Student: What chemical problem does this site on the Paenibacillus CheW-like domain-containing protein pose? The target sequence is: MMIRSSDQYIECMADNQRIALPIHAVQEIIRFELFNPTPQLDPQVLGTISWYGRTLPVVRLQPNSNDNDSADFAKSCMTARILILRQHNQAILGLYVDRVCRIATHPQHLWTATSTYPWITRYLEQDYTHISLLDIESLNYAFGLTTTR

The starting minibinder, 74 residues long, is: NEVDLEKYANQFSQYLPFEDENVYVLLNRNSSGTAYVFRIDGDGSEPGGPEEISEEEYEELLAEYEAQRAEAAQ

Tutor: The site is made largely of strands, where hydrophobic side chains lie among charged ones, especially arginines. A binder has to cover the greasy parts while giving partners to any polar groups it takes out of water. Every structure and outcome here is a prediction, with no measured affinity behind it.

Student: What happens with Y15->K and D43->T in the binder?

Tutor: Predicted binding is about the same, so the start remains the running best. Y15, in the binder's second strand, lies against target I23, V26 and I29, whereas lysine finds no steady partner. Loop residue T43 only grazes target I3. The binder shifts and its F12 reaches target I29, which may compensate.

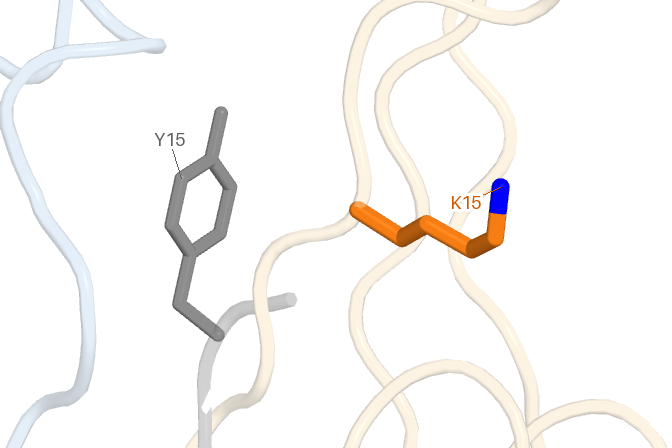
Y15->K with the old binder laid onto the new pose, old side chain gray and new orange; target residues, blue in close-ups, are too distant to appear here. In every panel, a dashed line is a polar contact in that particular model; the text follows the consensus of the predictions, so the two can differ.

Student: And D4->E with R69->E?

Tutor: This variant is predicted to bind far more weakly, and it has no reliable pose. Binder D4 hardly meets the target, but R69 in the helix forms a salt bridge with target E28 and rests against W51 and Y52. Putting a negative charge beside that glutamate is the likelier cause, though neither mutation appears alone.

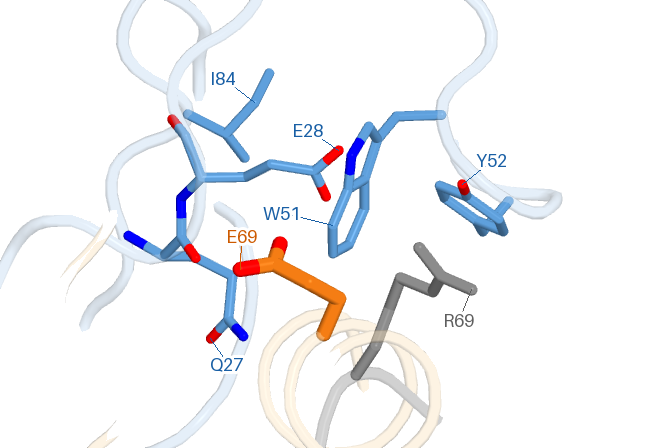
R69->E laid onto the earlier pose, with target Q27, E28, W51 and Y52.

Student: What about A9->T, D41->P and G42->S?

Tutor: Together they are predicted to bind far more tightly, making a new running best. Loop residue T9 keeps alanine's backbone hydrogen bond to target R81 and adds packing against T79. In the fourth strand, P41 makes a backbone hydrogen bond to target Q8, which aspartate only brushes. Position 42 stays marginal. The credit cannot be divided among the three.

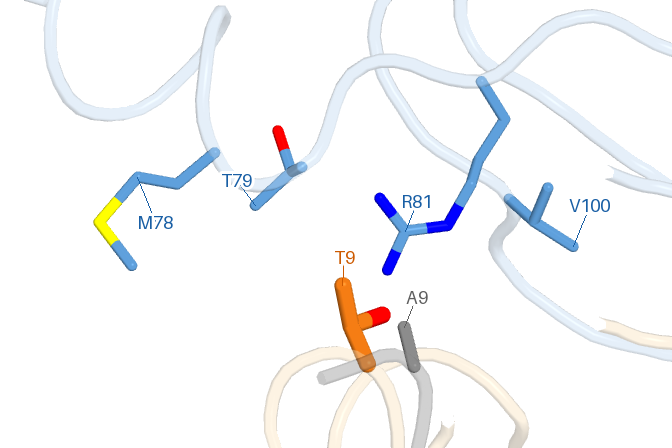
A9->T with target M78, T79, R81 and V100.

Student: On that design, what do V3->D and L16->R do?

Tutor: The variant is predicted to bind much more weakly. V3, in the first strand, pairs its backbone with target I103; aspartate instead forms salt bridges with target R18 and R99 in a shifted pose. Binder R16 loses leucine's contact with target E28, and binder E6 loses its salt bridge. The new charge pairs apparently cannot repay the disruption.

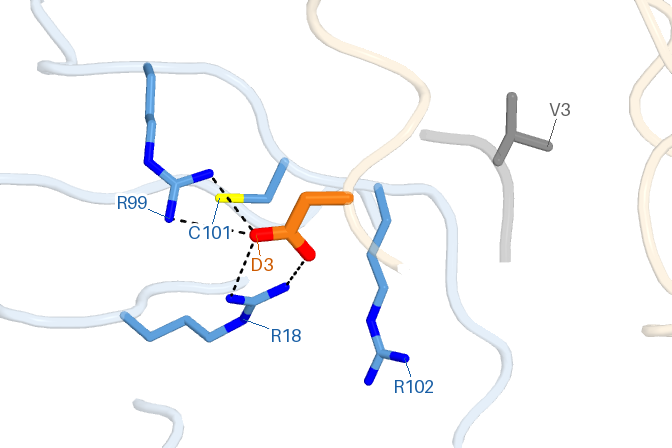
V3->D with the old binder laid onto the new pose, near target R18, R99, C101 and R102.

Student: How do S13->Q and Y15->L fare?

Tutor: They too are predicted to bind far more weakly. In the running best, Y15 packs against target I29 and pairs with its backbone. Leucine does neither, touching target V26 and E28 instead, while loop position 13 remains peripheral. The lost strand pairing may be what costs so much.

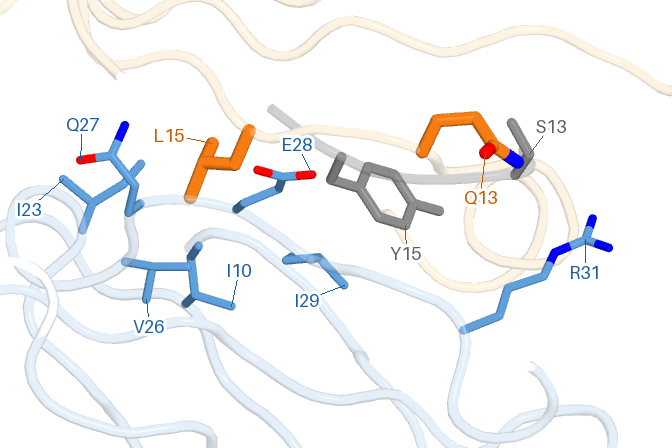
Y15->L and S13->Q with target V26, E28, I29 and R31.

Student: What of L5->H, S42->R and E71->K?

Tutor: Much weaker binding is predicted, with no dependable placement of the binder. Loop residue L5 normally nestles against target V100, R102 and I103, and polar histidine probably suits that patch poorly. But helix residue E71 also has a hydrogen bond to lose, to target N89, and the variant adds positive charge near an arginine-rich site.

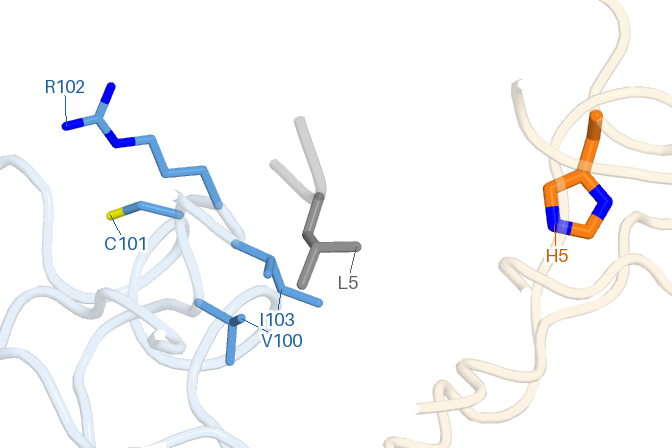
L5->H laid onto the earlier pose, with target V100, C101, R102 and I103.

Student: And Y15->F with P17->I?

Tutor: This pair is predicted to bind more tightly and is carried forward. F15 keeps tyrosine's contacts with target I29. Like proline, I17 touches target V26, but it also reaches I29, pairs with the backbone of Q27 and hydrogen-bonds to R86. Proline has no backbone NH to donate, so replacing it plausibly extends the strand pairing.

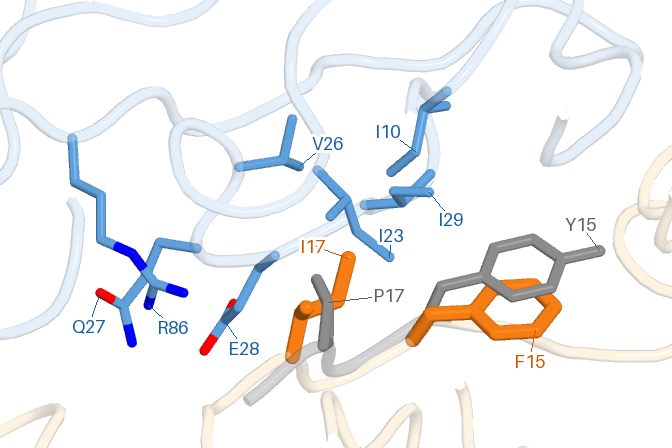
P17->I and Y15->F with target V26, Q27, I29 and R86.

Student: What follows from F12->L and Y65->F?

Tutor: The design is predicted to bind more weakly. In the helix, Y65 hydrogen-bonds to target Q27 and E28. Phenylalanine still lies against E28 but, lacking the hydroxyl, makes neither bond. Loop position 12 only skims target R31 either way, so the hydroxyl seems the more important loss.

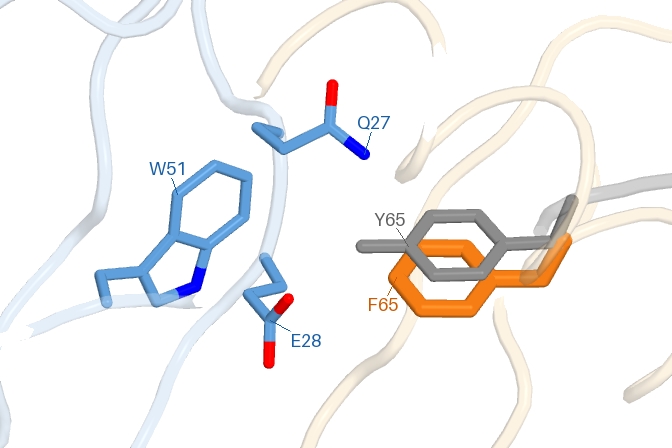
Y65->F with target Q27, E28 and W51.

Student: How about T9->S, S31->L and P47->S?

Tutor: Predicted binding hardly moves, and the running best stands. Serine keeps the backbone bond to target R81 but lacks threonine's packing against V100. Of the other binder loop residues, L31 scarcely reaches target R31, and position 47 has no lasting contact before or after.

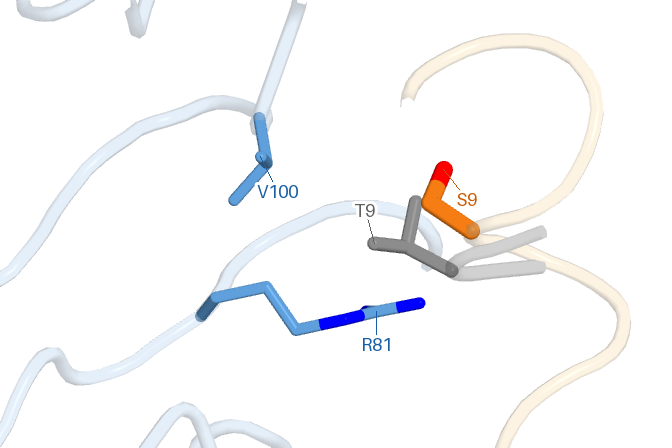
T9->S with target R81 and V100.

Student: What do V3->Q and G44->Y give?

Tutor: A variant predicted to bind more weakly. Q3 retains the backbone bond with target I103, and loop residue Y44 gains packing against target T105 and P107, so the contacts do not explain the decline. Valine's preference for strands or glycine's flexibility may be missed.

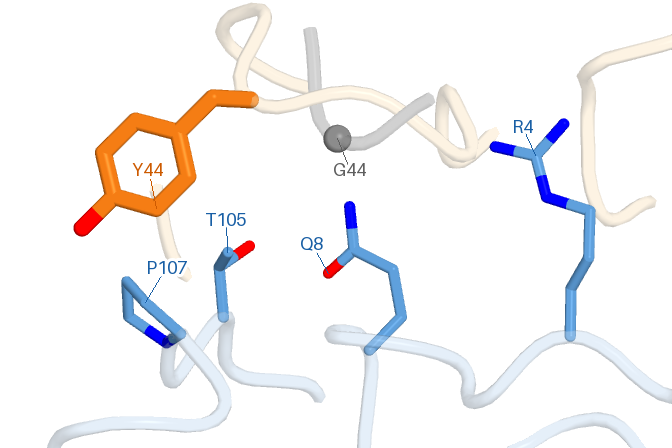
G44->Y with target R4, Q8, T105 and P107.

Student: And V3->M with L16->V?

Tutor: That one is predicted to bind far more weakly. Yet position 3 still pairs with target I103 and position 16 still touches target E28. The contacts offer no explanation, and either mutation could be responsible.

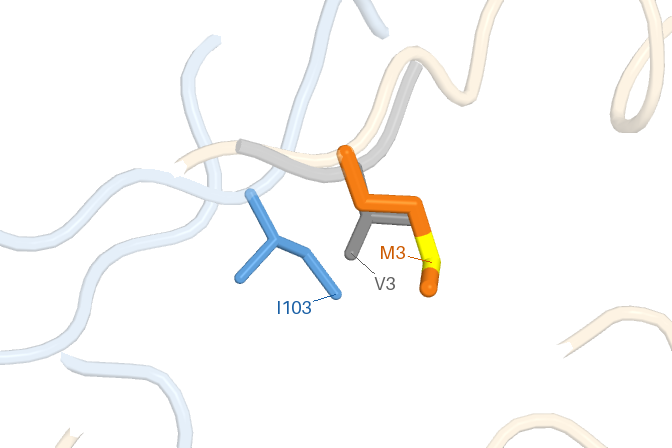
V3->M with target I103.

Student: What happens with F15->W and L16->F?

Tutor: The prediction is essentially unchanged, so neither is kept. W15 preserves the packing and backbone bond with target I29, and F16 stays against target E28. The second strand seems to have room for larger rings, although binder T9 and Y65 each give up a hydrogen bond.

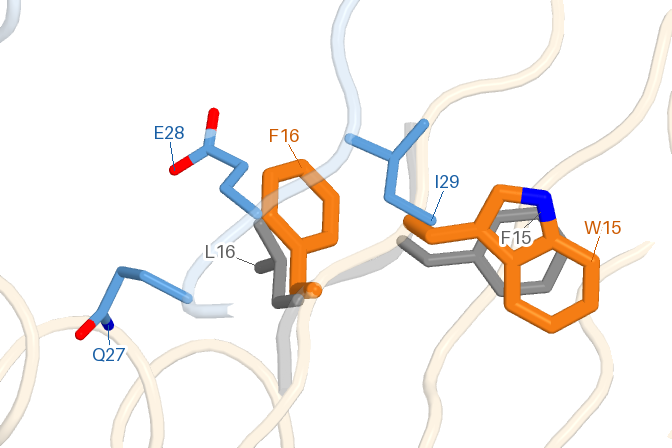
F15->W and L16->F with target Q27, E28 and I29.

Student: How do F12->K and Y65->H compare?

Tutor: They are predicted to bind more weakly than the running best. The shorter histidine only just reaches target Q27 and E28, losing tyrosine's hydrogen bonds, while K12 stays at the fringe. This again points to Y65, with the caution that both of its replacements come with a change at position 12.

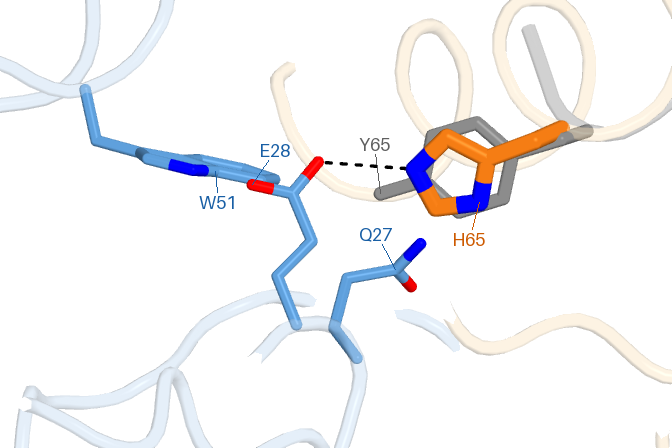
Y65->H with target Q27, E28 and W51.

Student: What about F15->Y and V23->G?

Tutor: This variant is predicted to bind more tightly and becomes the running best. Y15 meets target I29 just as phenylalanine does, and binder position 23, in the third strand, has no steady contact either way. Elsewhere, binder T9 regains target T79 and binder F12 gains a backbone bond to target R81, while I17 loses its bond to target R86. A subtle rearrangement may help, but the cause is unclear.

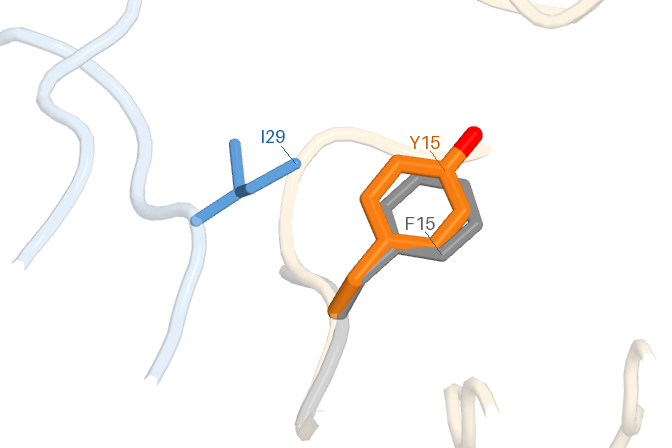
F15->Y with target I29.

Student: And I17->V with A73->V?

Tutor: Predicted binding stays level, and the running best is retained. V17 trades packing on target I29 for Q27 and keeps the backbone bond, which fits the idea that strand pairing matters more here than side-chain size. In the helix, V73 adds target Y52 to alanine's contact with W51, without evident benefit.

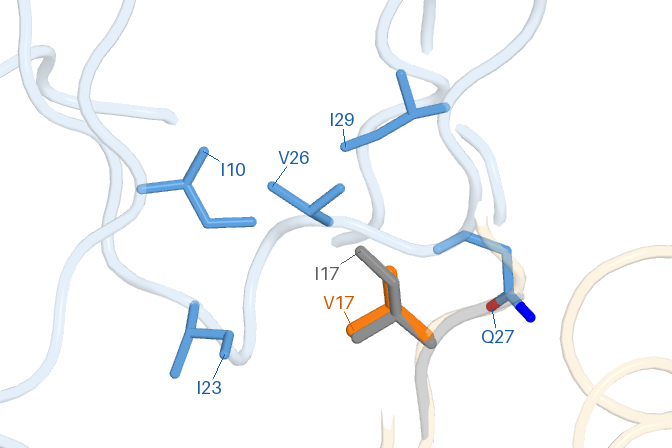
I17->V with target I23, V26, Q27 and I29.

Student: What comes of V3->D with Y15->F?

Tutor: The binder is predicted to bind much more weakly. D3 loses the backbone bond with target I103, and nearby L5 loses its own with target C101. F15 keeps its contacts and belongs to an earlier running best, so aspartate, a poor strand former, is the main suspect.

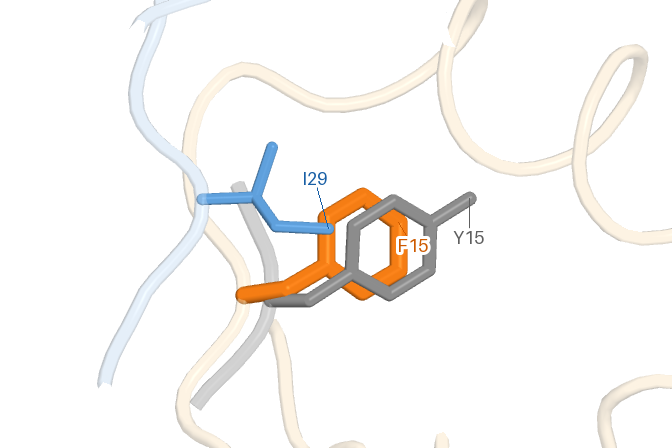
Y15->F with target I29.

Student: How about L5->D and Y15->Q?

Tutor: Far weaker binding is predicted, in a different pose. D5 abandons all of leucine's contacts along target V100 to I103, and Q15 leaves target I29 for a hydrogen bond to the backbone of V26. Burying a carboxylate is costly, which may explain the loss at position 5, though both packing sites change at once.

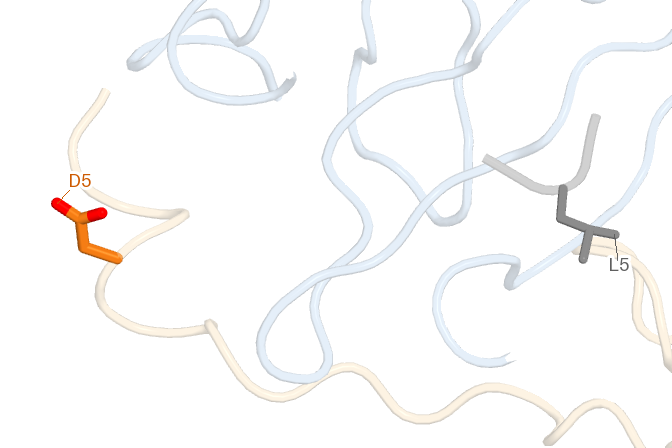
L5->D with the old binder laid onto the new pose and no target residue near enough to draw.

Student: What do E6->D and S13->D do?

Tutor: They leave predicted binding much as it is and are not adopted. In these loop positions, D6 keeps the salt bridge with target R99 and the backbone bond with C101, while D13 keeps serine's packing and backbone bond with target R31. Either acid seems able to serve at position 6.

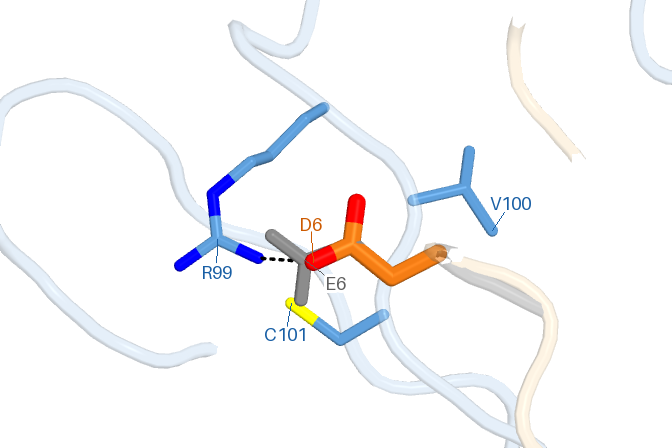
E6->D with target R99, V100 and C101.

Student: And V3->I, N10->P and S31->K?

Tutor: No real change is predicted, so the running best holds. Binder I3 keeps the backbone bond with target I103, and loop positions 10 and 31 have no stable contact before or after. Isoleucine, like valine, branches at its beta carbon and favors strands, which may be why it is tolerated.

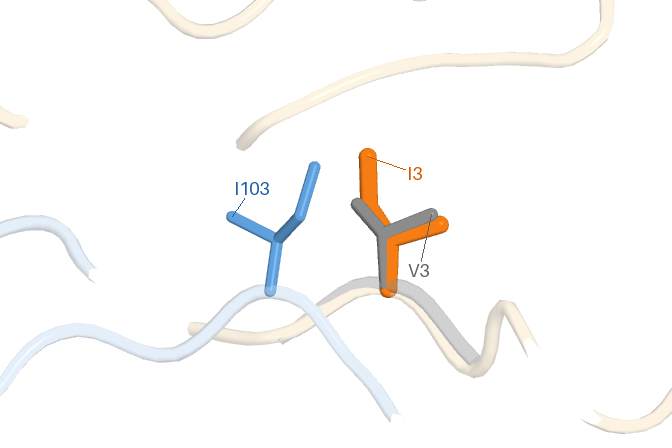
V3->I with target I103.

Student: Which design is best overall?

Tutor: The one carrying A9->T, P17->I, V23->G, D41->P and G42->S, with tyrosine back at position 15. It is predicted to bind far more tightly than the start, with a confidently modelled interface. Its sequence is: NEVDLEKYTNQFSQYLIFEDENGYVLLNRNSSGTAYVFRIPSDGSEPGGPEEISEEEYEELLAEYEAQRAEAAQ

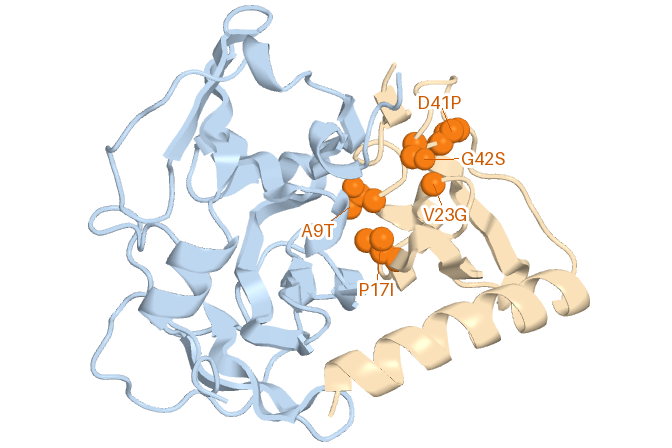
The whole final complex, target pale blue and binder pale orange, with side chains that differ from the start as orange spheres.

Student: So what does this target want from a binder?

Tutor: The predictions favor backbone pairing along two stretches of the target, although the mutations come in groups, so each preference is an inference. Along target C101 to I103, they favor valine or isoleucine at binder position 3, leucine at 5, and an acid at 6 facing target R99. Along target Q27 to R31, they favor an aromatic residue at binder position 15, leucine or phenylalanine at 16, and isoleucine or valine at 17 in place of proline. Lysine at 15 is tolerated in the starting design, but with a shifted pose.

In the helix, they favor tyrosine at 65 to hydrogen-bond with target E28, and arginine at 69 against target W51 and Y52. Binder T9, P41 and S42 are best kept together, as is G23 with Y15. The changes to avoid are polar or charged residues at 5, aspartate or unbranched side chains at 3, and charge reversal at 69. Extra contacts alone, even salt bridges, do not ensure tighter predicted binding, least of all when backbone pairing is lost.